A phenylalanine on one of the target's strands is the most distinctive residue of this site, which also takes in a neighbouring strand rich in valine, isoleucine and leucine. The target is a hexapeptide repeat-containing transferase from Sphingomonadaceae, and the design is a 75-residue minibinder. All structures and outcomes described here come from computation, and none has been measured.

Target sequence: MTGKVIVLGPVTIVPVGGGRRIRIGERTFINNDVRFASRGGVTIGRNVQIAARVSFETATHPLSFTQGCARPSVYAPIVVEDHAWIGAGAILLPGVKIGRGAVVAAGAVVHRDVAPMTVVGGVPARFLRDVRPPSANPVQTTGTCTASDEGKRG

Starting binder: SDIIDKLSPEERKLLEELKKRVKEDFGDAPSIMDEILDYMKNQYETSKSDTVYPEVPLIDENGEITRFTFKIKKN

Backbone model:
């Protein structure tokens, strides 16, 4: 709700007016081309880094169907806790919670909660390793967990 | 960076003001400025227009938006 935030454009928000269902904590940085399908609600904590082209998808449809009917829409919120880092092109599916300090590797598709201080990646996302304590240990250089560590770092 | 070389003196002054605001808001976070500069560079490189207008919106604790809009000519 409050605090200093940067949101680089363009940003896609679906449906029109869905921005009011998005909460972003202070010192959070959101890179370009991020998409919010936000009917289910999106809450992003403080000190979060969201890389380019991340998609927040709060809507889905049930796997079962009724003959002759369109599948109904189902919504569930997405929560990203403080200090999380979501890599470029990741897709967060309805109802997932990204724990504090967790890292989602670039391109991952996250369909389950991610534990605090862990790195997940892949399609579907799976546990890769633990995040070491904040002071960035050289042995634990988290560059192995996101494309942003190898991509546009200047 | 090579995008800084494309900025007029006026736009370089604007960039310095943006750096100060980012430092105030995010602390000493050089990676944030690097991401912003990469964003501006990408807009410059991919645009077909003679002039590009990268925009960096900063949103404060009250929800008020300060927009740093750069004007960068491609020639």

At the start, I32, E35 and I36 on the binder's second helix surround that phenylalanine, target F29, while binder Y39 lies against target L8 and N32. The first helix sets D25 against target K4, and F26 against target V5, I6, R27 and T28. On the binder's first strand, L58 meets target I6 and I59 pairs its backbone with target V5. Each step is compared with the template, the best design up to that point. Mutations always refer to the binder.

Step 1, Y39N/V56F/I59V, lowers predicted affinity. The variant cannot be placed reliably, so its contacts are unknown. Asparagine removes the ring that meets target L8 and N32, phenylalanine adds bulk near target I6 and L8, and valine trims the side chain against target V5. Their effects cannot be separated here.

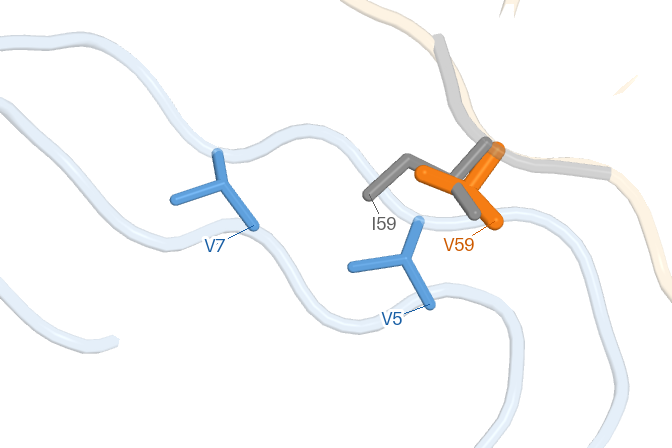
I59V near target V5 and V7, with the variant laid onto the earlier pose, the old side chain gray, the new one orange and target residues blue. These views use one predicted model apiece and draw its polar contacts as dashes; the text counts only contacts that most of the models share.

With P57K/I59V in step 2, the modelled interface improves. Proline, which has no backbone NH to donate, only grazes target V5 to V7. K57 pairs its backbone with target V7, rests against that valine and hydrogen-bonds to the backbone of target G9. V59 keeps the backbone bond to target V5 but loses close packing there. The pose shifts, bringing binder V22, I36 and Y39 against target I6, L8 and G9 respectively, while binder F26 leaves target T28. Longer strand pairing is a plausible cause, although neither mutation is isolated. Both enter the template.

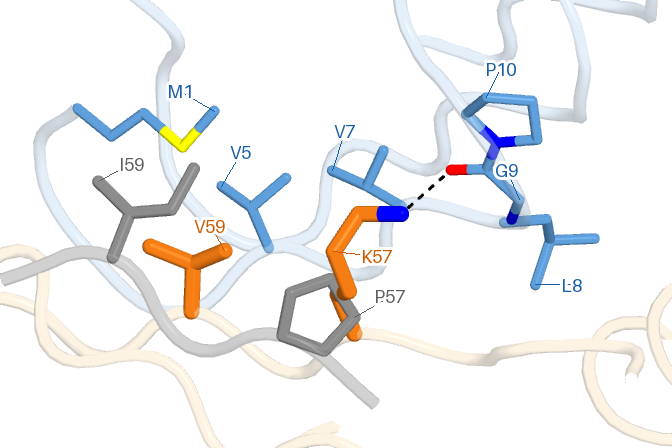
P57K/I59V beside target M1, V5 and V7 to P10.

Step 3 makes E35M, and predicted affinity is higher. Glutamate lies against target F29 and hydrogen-bonds to target N31, whereas methionine keeps only the F29 contact. Binder I36 also loses touch with target L8. A flexible, nonpolar side chain probably suits the aromatic ring well enough to outweigh these losses. M35 is carried forward.

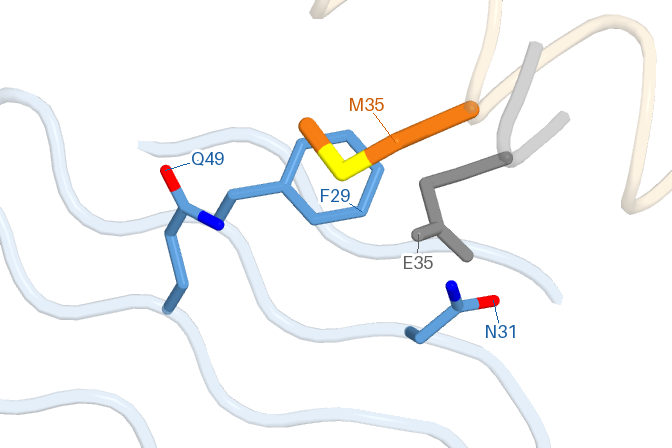
E35M with target F29, N31 and Q49.

R12K, in step 4, leaves predicted affinity essentially unchanged. Neither side chain at this first-helix position makes a lasting contact with the target, and the positive charge is conserved. The template keeps R12.

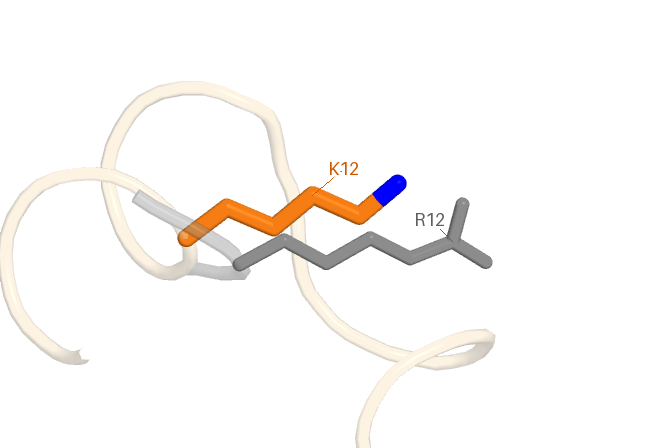
R12K, with no target residue close enough to be drawn.

In step 5, K57I leaves the modelled interface about level. Isoleucine retains the backbone pairing and side-chain contact with target V7 but loses the hydrogen bond to target G9. That bond therefore seems dispensable, at least when a side chain well suited to strands takes over. K57 stays.

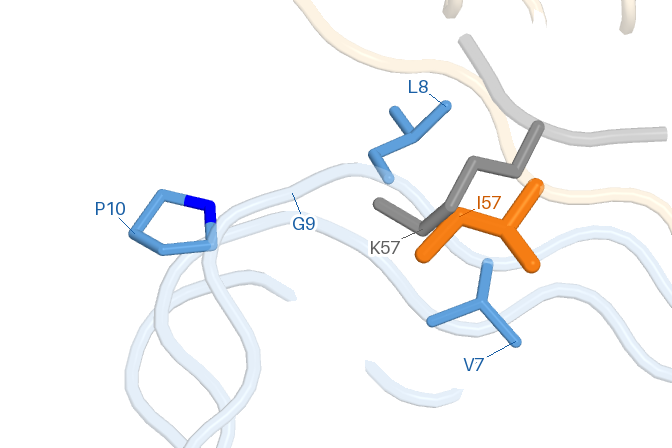
K57I alongside target V7, L8, G9 and P10.

Predicted affinity is much lower for S31H/Y39R in step 6, and no dependable binding mode emerges. Binder S31 has no stable target contact to lose, whereas Y39 covers target L8, G9 and N32 and hydrogen-bonds to the G9 backbone. Exchanging its ring for a flexible, charged chain is the likelier cause, though the histidine may contribute.

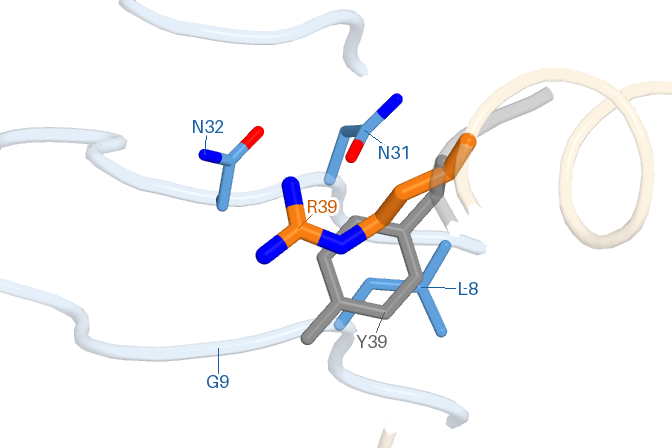
Y39R near target L8, G9, N31 and N32.

Step 7 combines A29T/E55S/K57Q, and the modelled interface deteriorates. S55 preserves the backbone bond to target G9, and Q57 reproduces the lysine's interactions with target V7 and G9. In the binder's loop, position 29 trades a marginal contact with target C145 for one with target R27. These small differences do not explain the decline.

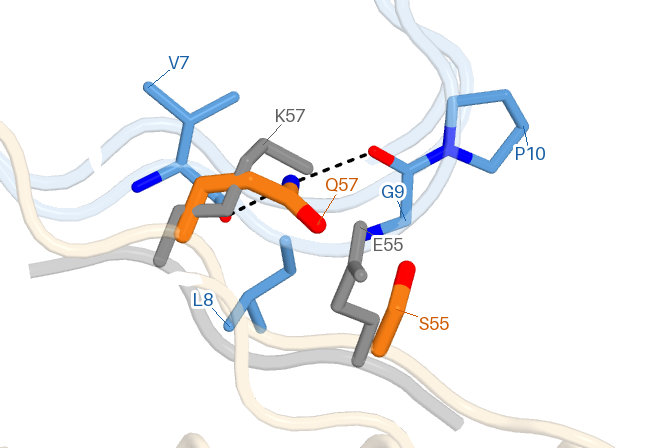
K57Q and E55S with target V7 to P10.

Y39I alone, in step 8, gives far lower predicted affinity, with no trustworthy placement on the target. This isolates the tyrosine and shows that hydrophobicity is not enough. Isoleucine is shorter, branched and without a hydroxyl, so it presumably can neither span target L8, G9 and N32 nor bond to the G9 backbone.

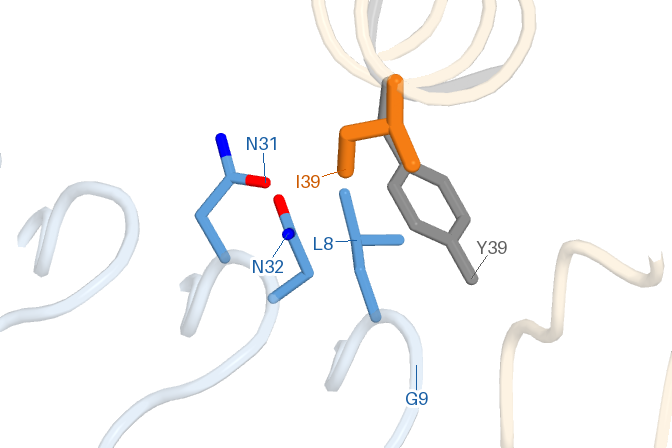
Y39I, laid onto the earlier pose, near target L8, G9, N31 and N32.

Under A29L/Y39H/K57G in step 9, the modelled interface deteriorates sharply and the binder's position becomes uncertain. Histidine offers a smaller, more polar ring than tyrosine. Glycine removes the side chain against target V7 and may loosen the strand, while leucine enlarges a loop residue near target C145. Losing Y39 could suffice, but the other mutations are not cleared.

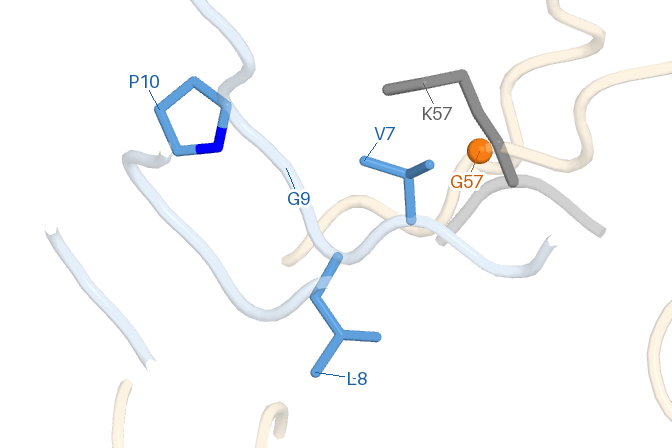
K57G beside target V7, L8, G9 and P10.

Step 10, A29P/V56F/V59I, also makes predicted affinity much lower and yields no credible complex. V59I restores the starting residue, at a position now touching target M1, and proline restricts the loop. Binder V56 fits against target L8, where phenylalanine may be too large. Both variants carrying V56F fare poorly, but neither tests it alone.

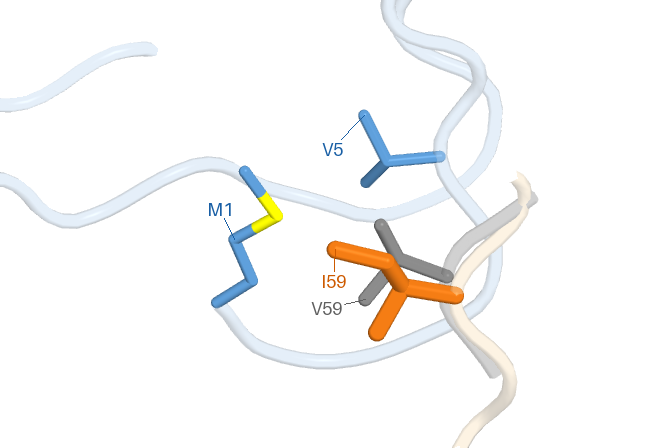
V59I, laid onto the earlier pose, with target M1 and V5.

The modelled interface deteriorates with E61P in step 11. This loop residue, just beyond the binder's pairing strand, moves its contact from target G3 to target T2. Proline removes a charge and stiffens the backbone, either of which might disturb the fit along the target's N-terminus.

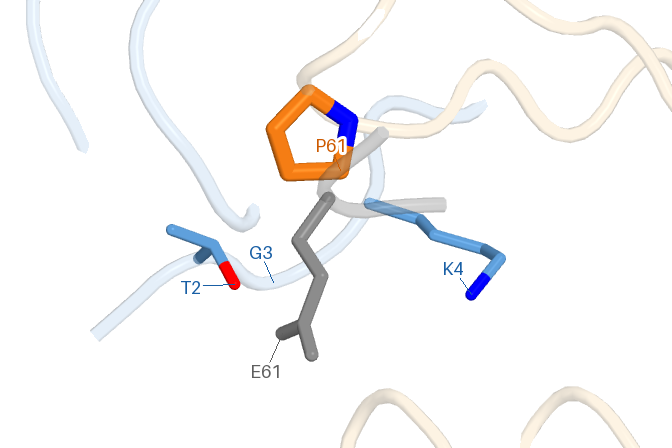
E61P next to target T2, G3 and K4.

In step 12, V22M lowers predicted affinity substantially. Valine on the first helix now only brushes target I6, and methionine makes fuller contact with it, so the added contact does not account for the result. The longer side chain may crowd binder F26 and L58, which meet the same isoleucine.

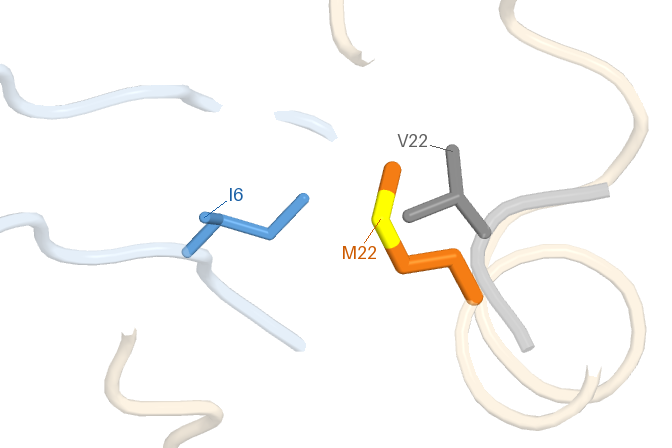
V22M with target I6.

For S31R/L58V in step 13, predicted affinity is lower. Arginine reaches from the second helix to make only a glancing contact with target Q49. Valine gives up the leucine's packing against target I6 and merely skims V5 and I6. Insufficient reach at position 58 is a reasonable, if unisolated, explanation.

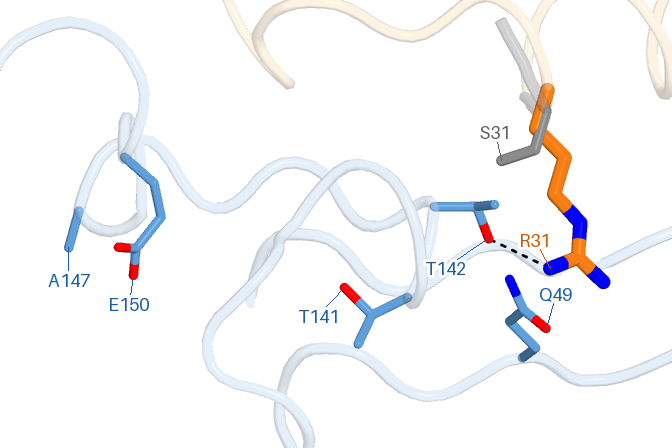
S31R with target Q49, T141, T142, A147 and E150.

Step 14 introduces P30E/Y39I/K57L, and the modelled interface deteriorates severely, leaving no reliable pose. Glutamate replaces a proline that rests on target A147, and leucine replaces the lysine over target V7. Because Y39I is so damaging by itself, little can be learned about either companion.

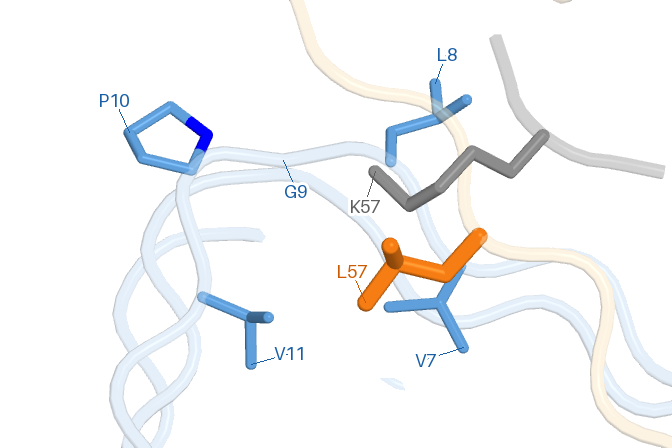
K57L alongside target V7 to V11.

K57I/V59K/D60H, in step 15, is far lower in predicted affinity, and its placement is unresolved. K57I is tolerated alone, which directs suspicion to the other two. Lysine puts a charge where binder V59 meets the nonpolar target M1, and histidine removes a negative charge near target G3 and K4. Either could upset this end of the strand pairing.

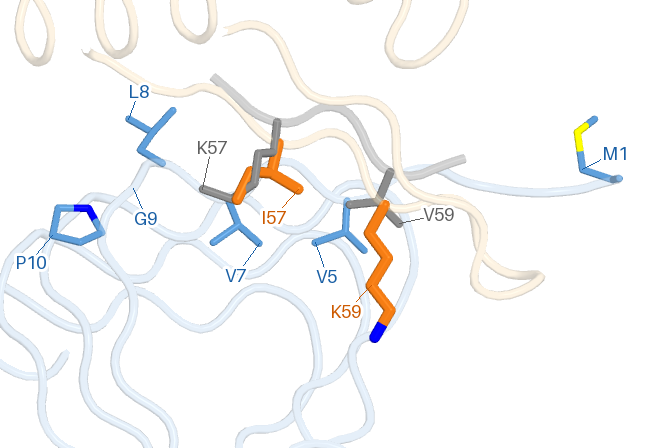
K57I and V59K with target M1, V5 and V7 to P10.

With D34S/K48S/L58R in step 16, the modelled interface improves. Binder positions 34 and 48 make no persistent target contact before or after. R58 lies against target I6 as leucine does, probably through the nonpolar stretch of its long side chain. Binder V56 gains contact with target I6, binder V59 adds a backbone bond to target K4, and binder F26 regains target T28 while leaving V5. The strands appear to pair more fully, but no single mutation can be credited. All three are retained.

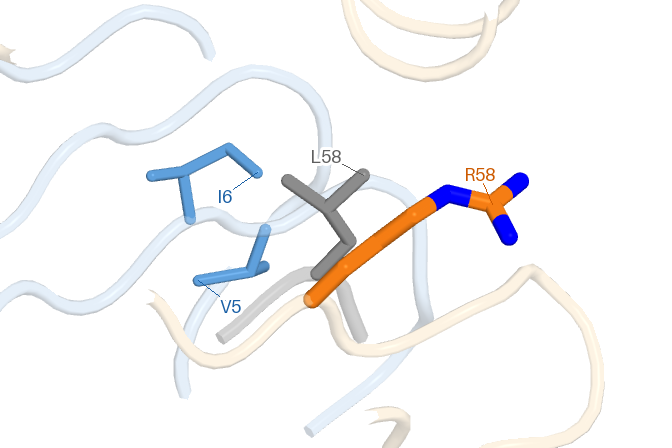
L58R beside target V5 and I6.

The step 16 design is the best overall. It carries D34S/E35M/K48S/P57K/L58R/I59V, its interface is modelled with confidence, and its predicted affinity is far higher than that of the starting binder.

Final binder: SDIIDKLSPEERKLLEELKKRVKEDFGDAPSIMSMILDYMKNQYETSSSDTVYPEVKRVDENGEITRFTFKIKKN

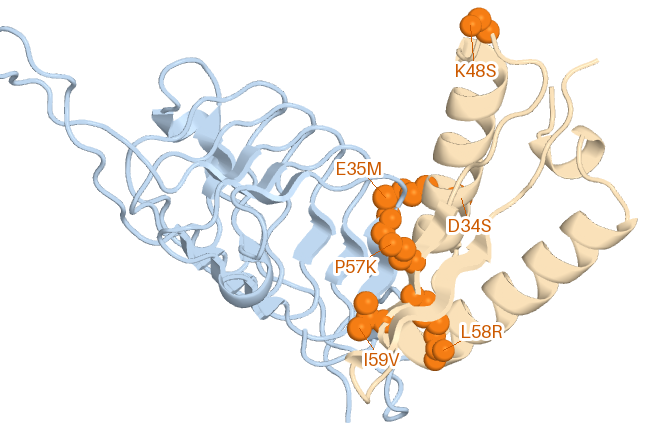
The final complex, with the target pale blue, the binder pale orange and side chains that differ from the start as orange spheres.

For this target, the predictions favor a binder strand whose positions 55, 57 and 59 pair through the backbone with target G9, V7, V5 and K4. Position 57 appears to need a free backbone NH and accepts lysine or isoleucine. Valine serves at 56 and 59, and position 58 seems to need enough length to reach target I6, as leucine and arginine have. On the helices, the favored arrangement sets F26 against target I6, R27 and T28, D25 against target K4, and nonpolar I32, M35 and I36 around target F29. Tyrosine at 39, over target L8, G9 and N32, is the clearest preference, since every variant replacing it has lower predicted affinity. Methionine at 22 and proline at 61 are also disfavored. On evidence from combined mutations only, so are proline at 57, phenylalanine at 56, valine at 58 and the V59K/D60H pair.